User: The target is an SCP2 domain-containing protein from Bacillaceae: MVIENLEMFLLKAKSKSHVMEIMPYYSLRCCLVSQGERSFFSLSKNNLQVEQGATVADVVIEGSADDIMELLNGTKMRDVKGLAFKGSFRHFLLMDSLFTLVNRSERKEVS

The starting binder is an antibody Fv: VH: QVQLQESGPGLVKPSQTLSLTCSFSGFSITGYNSIWGWIRQPSGKGLEWLAYIYFTDWAFYNPSLKSRLTISKDTSKNQVSLKITSVTAADTAVYFCARGAIWKPYYWGQGTLVTVSS VL: DIQMTQSTSSLSASVGDRVTITCRASQRIGIELAWYQQKPGKAVKLLIYYTDNLQSGVPSRFSGSGSGTDYTLTISSLQQEDFATYFCQQGYDAHLTFGQGTKLEIK

Structure prediction before any mutation:
Amino acid sequence: MVIENLEMFLLKAKSKSHVMEIMPYYSLRCCLVSQGERSFFSLSKNNLQVEQGATVADVVIEGSADDIMELLNGTKMRDVKGLAFKGSFRHFLLMDSLFTLVNRSERKEVS
Amino acid sequence: QVQLQESGPGLVKPSQTLSLTCSFSGFSITGYNSIWGWIRQPSGKGLEWLAYIYFTDWAFYNPSLKSRLTISKDTSKNQVSLKITSVTAADTAVYFCARGAIWKPYYWGQGTLVTVSS
Amino acid sequence: DIQMTQSTSSLSASVGDRVTITCRASQRIGIELAWYQQKPGKAVKLLIYYTDNLQSGVPSRFSGSGSGTDYTLTISSLQQEDFATYFCQQGYDAHLTFGQGTKLEIK
């Protein structure tokens, strides 16, 4: 269930040019954790994708199943109160950007 | 070339609120992933981050000063402001503003001296 | 808080010398280390970001290295304009902190 919603979220995010613009120039390894279940994904300029079989992450976001699902349904990270974050501050800001920008319309034409 | 200009009172009396504004000129840095912040340096001493604000409006404060600091931004004016309440002589310093982004280094202003004195 | 320690507060050198300035973090900070240069009455200048990336416009005689908790700034052949104070800064956590500085003086 989390994996399927994560996959849909990343597909939506990938379609947004303003989201892809802020992605790292390297592959950032990320993990969502809920009730011991781990869902891995990667973020880069080239792609956003679920990573089946991954075991290591640079960034971990942990919360209840409801909190993780609320996040994947477009709620901003700051508005989901039960989340715990592990990673560098730069990675924290990237995650805040990702979850803020997915549902945001661009204010001007695509260049 | 991006330039940042601090504007402040120069002299503030103890117990008052210090208000600083930073504006910039030159080409506009894009709004996404921008970080705006304030640093200070007391005379002959080290550098101390005070606060920064991310383009999503999430503000972050130096924990030792958090109760006295307020950072805000006005993106329509390309301005960032800092307030420090209940100032003492220990708040005498050169105050720098800075602007950067998640993947880019910071540009610093030239600094403005603020003296807290009776 | 992540404490940044520059164990040497002052260092004397001559033009042409190879100079190494060190910085230690109280915990692992990965690549999140920057170096700044400051001269009296002048703006603070970024030299190195992400441990070893040279900022645009900074001479190639400057380099950075390090991993884990130990980081260095190296000036391969010191020039007259390099006499200044050098600060390291960690960007790993939200509370950004600086080292105390190392003043590089003419011998």
């Amino acid at each position: 269930m989390v994996i399927e919603n994560l996959e849909m979220f990343l597909l939506k995010a990938k379609s947004k040019s303003h989201v892809m613009e802020i992605m790292p120039y390297y592959s950032l390894r990320c993990c969502l954790v809920s009730q011991g279940e781990r869902s891995f994904f990667s973020l880069s300029k080239n792609n956003l994708q679920v990573e089946q079989g991954a075991t290591v992450a640079d960034v971990v976001i942990e919360g209840s199943a409801d909190d993780i699902m609320e996040l994947l349904n477009g709620t901003k990270m700051r508005d989901v109160k039960g989340l715990a974050f592990k990673g560098s501050f730069r990675h924290f800001l990237l995650m805040d950007s990702l979850f803020t920008l997915v549902n945001r319309s661009e204010r001007k034409e695509v260049s | 070339q991006v330039q940042l200009q601090e504007s402040g009172p120069g002299l503030v009396k103890p117990s008052q609120t210090l208000s600083l504004t930073c504006s910039f000129s030159g080409f506009s840095i894009t709004g996404y992933n921008s970080i705006w912040g304030w640093i200070r340096q007391p005379s002959g001493k080290g550098l101390e981050w005070l606060a920064y604000i991310y383009f999503t409006d999430w503000a972050f404060y130096n924990p030792s000063l958090k109760s006295r600091l307020t950072i805000s931004k006005d993106t329509s004016k390309n301005q960032v402001s800092l307030k420090i309440t209940s100032v003492t002589a220990a708040d005498t310093a050169v105050y720098f503003c800075a602007r950067g982004a998640i993947w880019k280094p910071y540009y610093w202003g030239q600094g403005t001296l603020v003296t807290v004195s009776s | 808080d992540i404490q940044m320690t520059q164990s040497t507060s002052s260092l004397s050198a001559s033009v042409g010398d190879r100079v190494t300035i060190t910085c230690r973090a109280s915990q692992r900070i990965g690549i999140e280390l920057a170096w700044y240069q400051q001269k009296p009455g002048k703006a603070v200048k970024l030299l190195i970001y992400y441990t070893d990336n040279l900022q645009s416009g900074v001479p190639s005689r400057f380099s950075g290295s390090g991993s884990g908790t130990d980081y260095t700034l190296t000036i391969s052949s010191l020039q007259q304009e390099d006499f200044a104070t050098y600060f390291c800064q960690q960007g790993y956590d939200a509370h950004l902190t600086f080292g105390q500085g190392t003043k590089l003086e003419i011998k």

Where do they meet?

Model: At a largely helical site. Numbering each chain sequentially, the heavy CDR-H2 loop covers target Arg78 and a stretch from Phe89 to Leu101, while CDR-H3 reaches target Ile22, Tyr26 and Leu94. The light chain meets target Ser88, Phe89 and Arg90. All structures here are modeled, and every binding verdict is predicted from their interface scores, not measured.

User: What does the mutant heavy I35M/F55I do?

Model: It ranks far worse than the starting design. Originally, heavy Ile35 rests on target Leu93, and heavy Phe55 on target Ser97 and Leu101. The mutant cannot be placed reliably, so its contacts are unknown and neither replacement can be singled out.

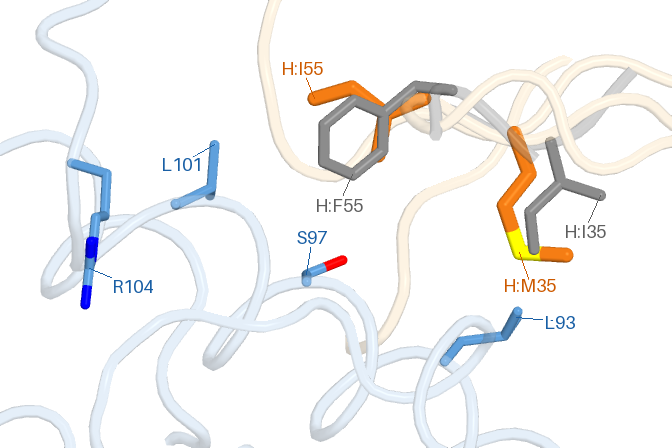
Heavy I35M/F55I near target Leu93, Ser97, Leu101 and Arg104, with old side chains gray, new ones orange and target residues blue. Dashes in these pictures mark polar contacts in a single prediction; the text counts only contacts that most of the models share.

User: And heavy T30S with light L96H?

Model: The pair is predicted to boost binding and becomes the incumbent, the design that later replacements build on. Heavy position 30 makes no lasting contact either way. Light His96, unlike the leucine, reaches target Phe89. Ring-against-ring packing plausibly explains the gain, though the replacements are not tested apart.

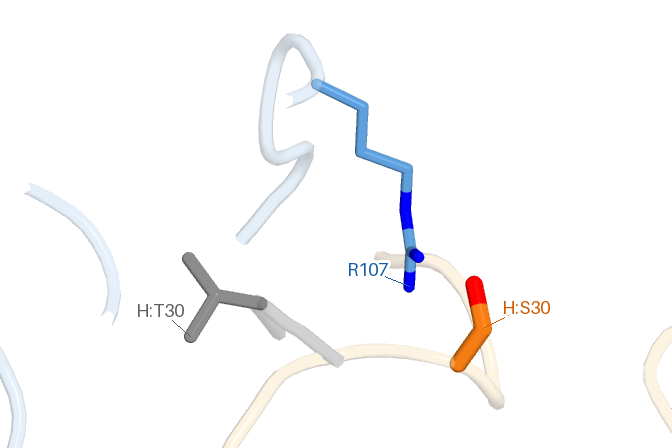
Heavy T30S near target Arg107, with the old binder overlaid on the new pose.

User: What about heavy Y32I/F55I?

Model: Computed binding goes down sharply. Heavy Tyr32 touches target His18, Leu101, Arg107 and Glu109, whereas isoleucine keeps only Leu101. Heavy Ile55 loses the phenylalanine's hold on target Ser97 and Leu101. Both smaller side chains cover less surface, but either could be responsible.

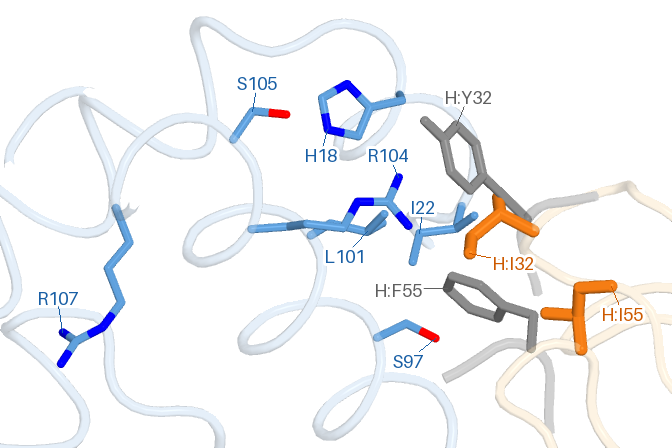
Heavy Y32I/F55I with target His18, Ser97, Leu101 and Arg107.

User: Heavy Y54F with light D93S?

Model: It ranks about level, so the incumbent stays. Without its hydroxyl, heavy position 54 loses hydrogen bonds to target Ser97 and the Leu93 backbone, but the ring still lies on Leu93 and now meets target Asp96. Light position 93 only grazes target Phe89 in both forms. The ring seems to matter more than the hydroxyl.

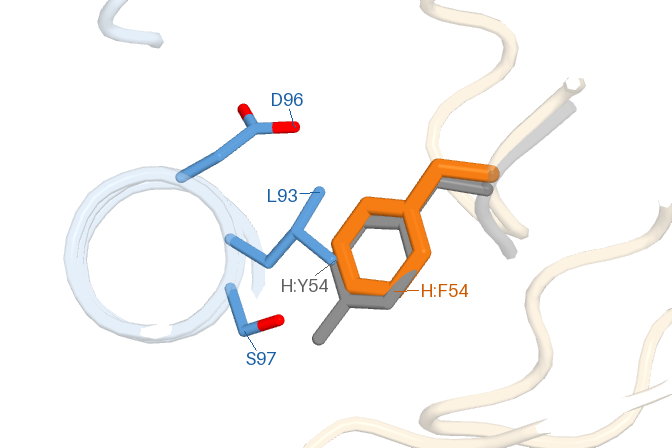
Heavy Y54F beside target Leu93, Asp96 and Ser97.

User: How does heavy W58R with light A94P fare?

Model: It is a large predicted loss. Heavy Trp58 spans target Met77, Arg78, Phe92 and Asp96. Arginine retains only Arg78 and Phe92, and the binder shifts position. A positive charge beside target Arg78 may be unfavorable, although light Pro94, which keeps the alanine's contact with target Phe89, could also contribute.

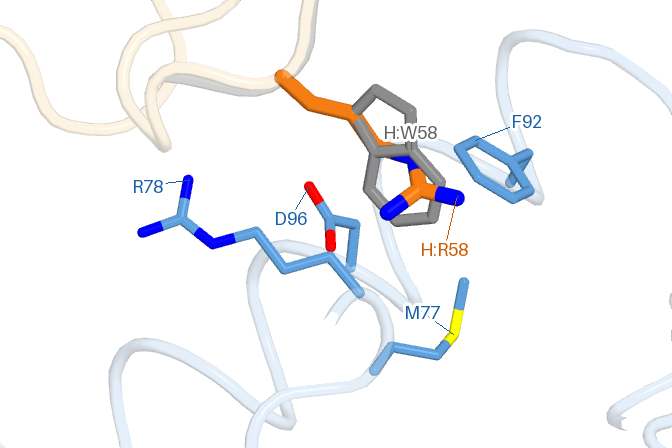
Heavy W58R among target Met77, Arg78, Phe92 and Asp96.

User: Heavy W103D with light E32I?

Model: This mutant is far inferior by the score. Heavy Trp103 hydrogen-bonds to the target Ile22 backbone and nestles against target Met23, Pro24, Tyr26, Arg90 and Leu94, while aspartate merely brushes Arg90. Light Ile32 touches that arginine but cannot form the glutamate's salt bridge. Lost packing and lost charge pairing may both count.

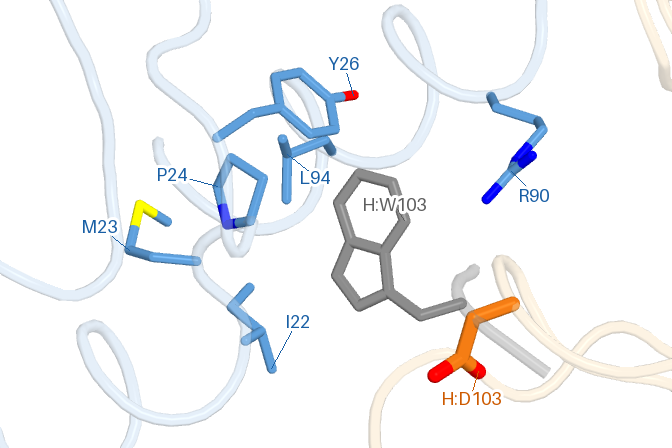
Heavy W103D with target Ile22, Met23, Pro24, Tyr26, Arg90 and Leu94.

User: What happens with heavy Y32P?

Model: Computed binding goes up, and this mutant becomes the incumbent. Proline gives up all the tyrosine's steady contacts, including a backbone hydrogen bond to target Glu109, and heavy Ile102 stops packing against target Arg90. The contacts do not explain the gain. Proline might stiffen CDR-H1 in a useful shape.

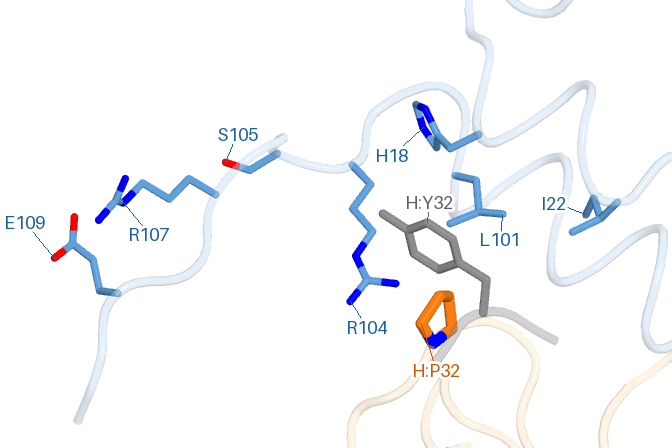
Heavy Y32P near target His18, Leu101, Arg107 and Glu109.

User: Heavy Y54R with light G30Y?

Model: It ranks far worse. In the incumbent, heavy Tyr54 lies on target Leu93 and hydrogen-bonds to target Ser97, while light Gly30 has no stable contact. The mutant yields no trustworthy arrangement to compare with that.

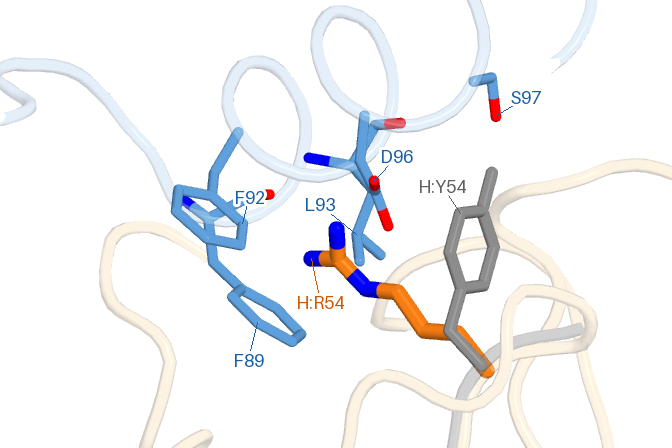
Heavy Y54R overlaid on the incumbent's pose, near target Phe89, Phe92, Leu93, Asp96 and Ser97.

User: And heavy Y54R alone?

Model: It too is a large predicted loss, again without a dependable pose, so the arginine suffices. Since phenylalanine is tolerated in the earlier pair, the surface at target Leu93 probably prefers an aromatic ring to a flexible, charged chain.

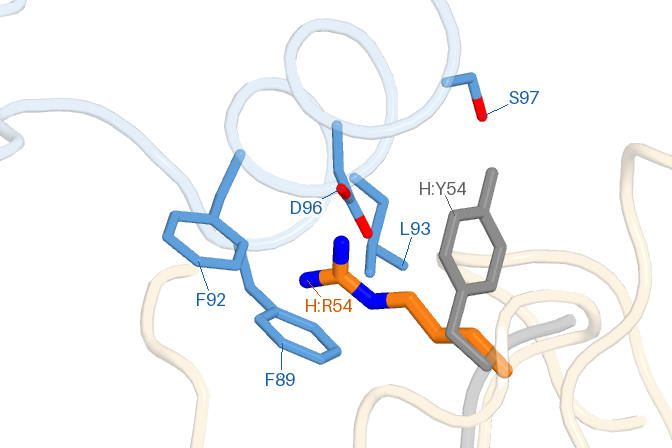
Heavy Y54R alone, overlaid on the incumbent's pose beside target Leu93, Asp96 and Ser97.

User: What does heavy W103Q do?

Model: It is predicted to diminish binding greatly. Glutamine hydrogen-bonds to the target backbone at Met23 instead of Ile22 and keeps Pro24, but loses Tyr26, Arg90 and Leu94. Heavy Ile102 and light Tyr50 also lose hydrogen bonds to target Arg90. A polar contact apparently cannot substitute for the broad indole ring.

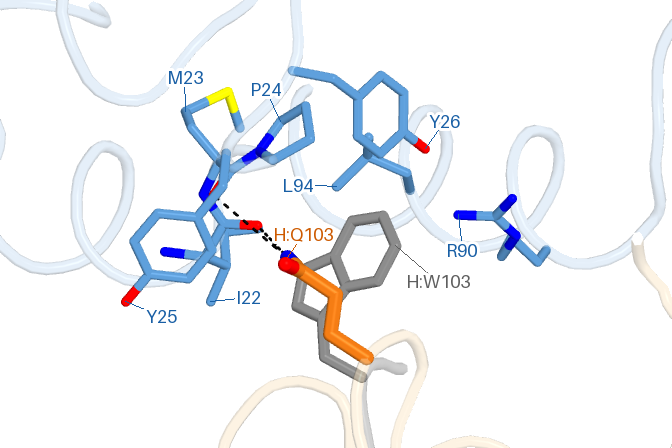
Heavy W103Q with target Ile22, Met23, Pro24, Tyr26, Arg90 and Leu94.

User: Heavy W58F/P105G?

Model: It is inferior by the score. Heavy Phe58 keeps target Arg78 and Phe92 but trades Met77 and Asp96 for Phe89 and Leu93. Heavy position 105 has no persistent contact before or after. The smaller ring may fit less well, or glycine may loosen CDR-H3.

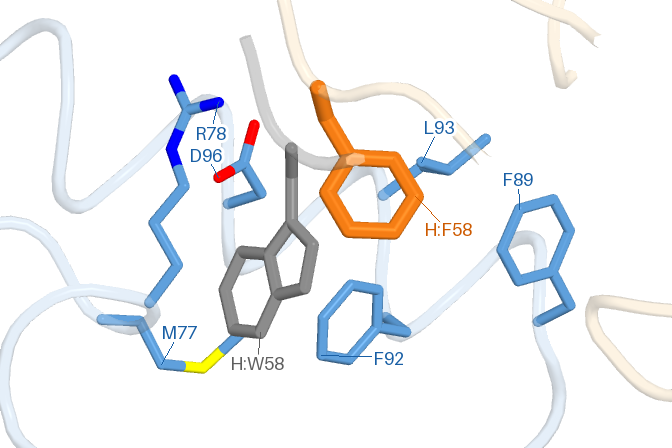
Heavy W58F among target Met77, Arg78, Phe89, Phe92, Leu93 and Asp96.

User: How about heavy D57Y?

Model: Computed binding goes down steeply. Both residues hydrogen-bond through their backbone to target Arg78, so the contacts leave this unexplained. Aspartate's negative charge may complement that arginine, or its shape may suit the loop's turn.

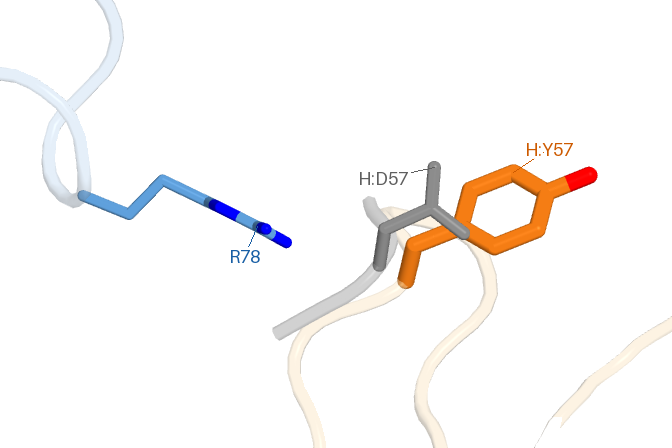
Heavy D57Y beside target Arg78.

User: Heavy I35F/F55L?

Model: The mutant ranks far worse. The incumbent sets heavy Ile35 against target Phe89 and heavy Phe55 against target Ser97 and Leu101. No reliable complex emerges for the mutant, so crowding at heavy 35 and poorer coverage at heavy 55 are only guesses.

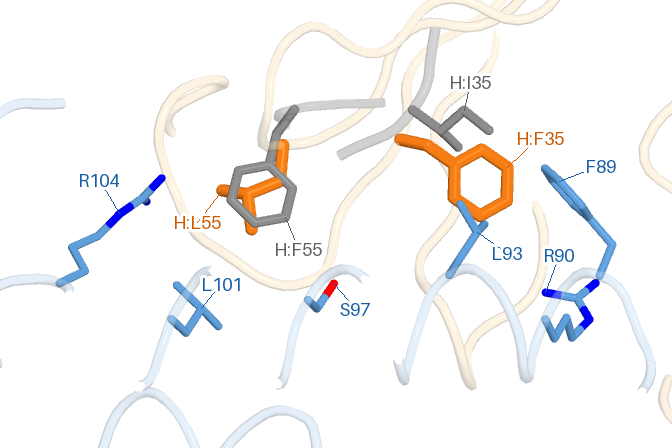
Heavy I35F/F55L near target Phe89, Leu93, Ser97 and Leu101.

User: Heavy F55E with light D93L?

Model: A large predicted loss follows. Heavy Glu55 lets go of target Ser97 and Leu101, while light Leu93, like the aspartate, scarcely reaches target Phe89. A charge in place of a ring beside leucine is the likelier cause, though it is not isolated.

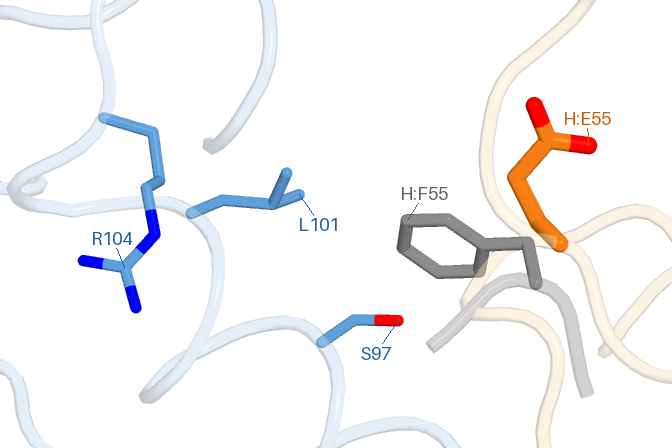
Heavy F55E near target Ser97, Leu101 and Arg104.

User: What about heavy T56A?

Model: It is far inferior by the score. Heavy Thr56 hydrogen-bonds to target Asp96, sits against Asp96 and Thr100, and bonds to target Arg78 through its backbone. Alanine holds none of these, and neighboring heavy residues lose contacts with target Met77 and Arg78. The threonine appears to anchor this part of CDR-H2.

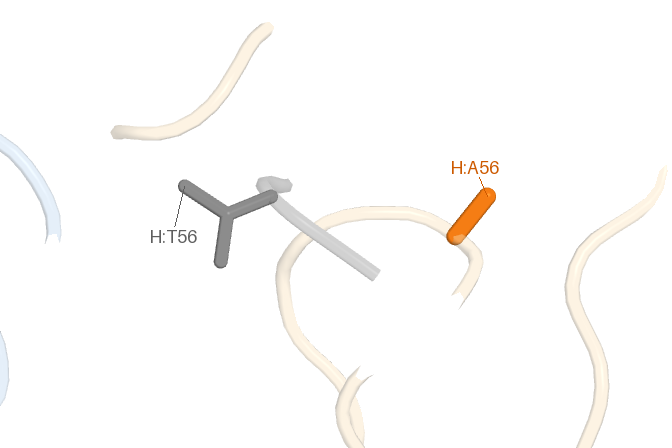
Heavy T56A, with the old binder overlaid on the new pose and no target residue near enough to draw.

User: Heavy D57Q/F60N?

Model: The pair is predicted to diminish binding sharply. Heavy Asn60 abandons the phenylalanine's contacts with target Phe89, Phe92 and Leu93, and heavy Gln57 loses the backbone bond to target Arg78. Heavy Trp58 also exchanges target Met77, Arg78 and Asp96 for Phe89 and Leu93. A small polar residue probably suits this hydrophobic patch poorly, but losing heavy Asp57 may matter too.

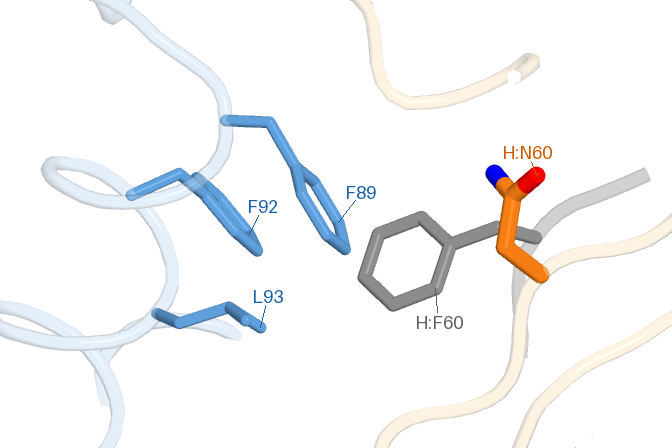
Heavy F60N facing target Phe89, Phe92 and Leu93.

User: And light E32Q/Y50P?

Model: It ranks far worse. The incumbent grips target Arg90 with a salt bridge from light Glu32 and a hydrogen bond from light Tyr50, both also packing against it. Neutral Gln32 only skims the arginine, and Pro50 makes no steady contact. Releasing Arg90 is a plausible cause, with each replacement's share unknown.

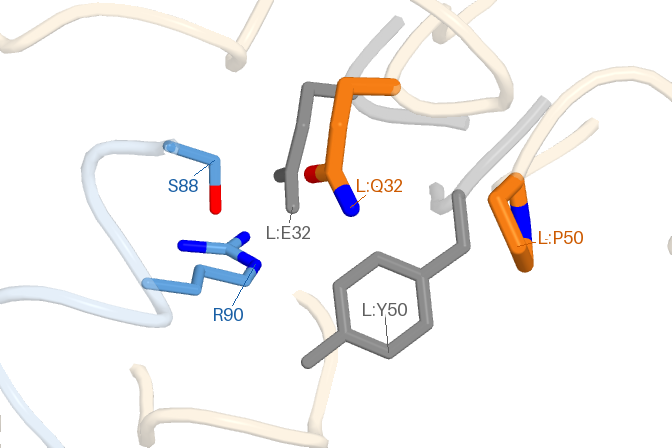
Light E32Q/Y50P beside target Ser88 and Arg90.

User: Which design is best overall?

Model: The incumbent carrying heavy T30S/Y32P and light L96H, which ranks far better than the start and has a confidently predicted interface: VH: QVQLQESGPGLVKPSQTLSLTCSFSGFSISGPNSIWGWIRQPSGKGLEWLAYIYFTDWAFYNPSLKSRLTISKDTSKNQVSLKITSVTAADTAVYFCARGAIWKPYYWGQGTLVTVSS VL: DIQMTQSTSSLSASVGDRVTITCRASQRIGIELAWYQQKPGKAVKLLIYYTDNLQSGVPSRFSGSGSGTDYTLTISSLQQEDFATYFCQQGYDAHHTFGQGTKLEIK

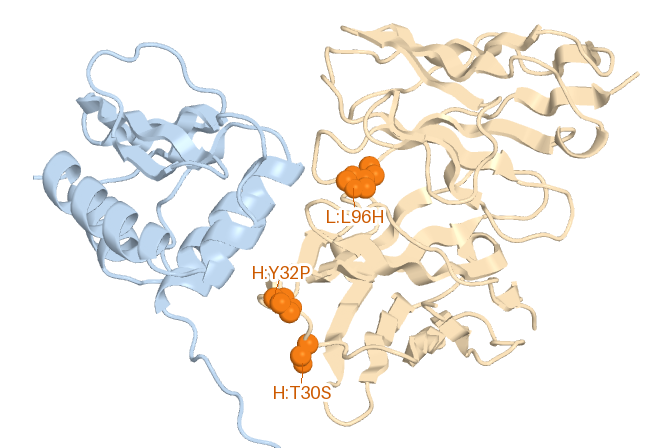
The final complex, with the target pale blue, the binder pale orange and side chains that differ from the start as orange spheres.

User: What does this target want from a binder?

Model: The predictions favor aromatic cover for its hydrophobic surface. The clearest cases are tryptophan at heavy 103, bridging target Pro24, Tyr26 and Leu94, and tyrosine or phenylalanine at heavy 54, over target Leu93. Paired replacements also suggest keeping heavy Phe55 on target Leu101, heavy Trp58 on target Met77 and Phe92, and heavy Phe60 and light His96 around target Phe89.

They also favor well-placed polar partners: heavy Thr56 for target Asp96, heavy Asp57 near target Arg78, and light Glu32 with Tyr50 for target Arg90. At heavy 32, proline is preferred to tyrosine despite making no steady contact. The changes to avoid, by these predictions, are swapping the central rings for charged or small polar side chains and stripping the partners from target Arg78, Arg90 and Asp96.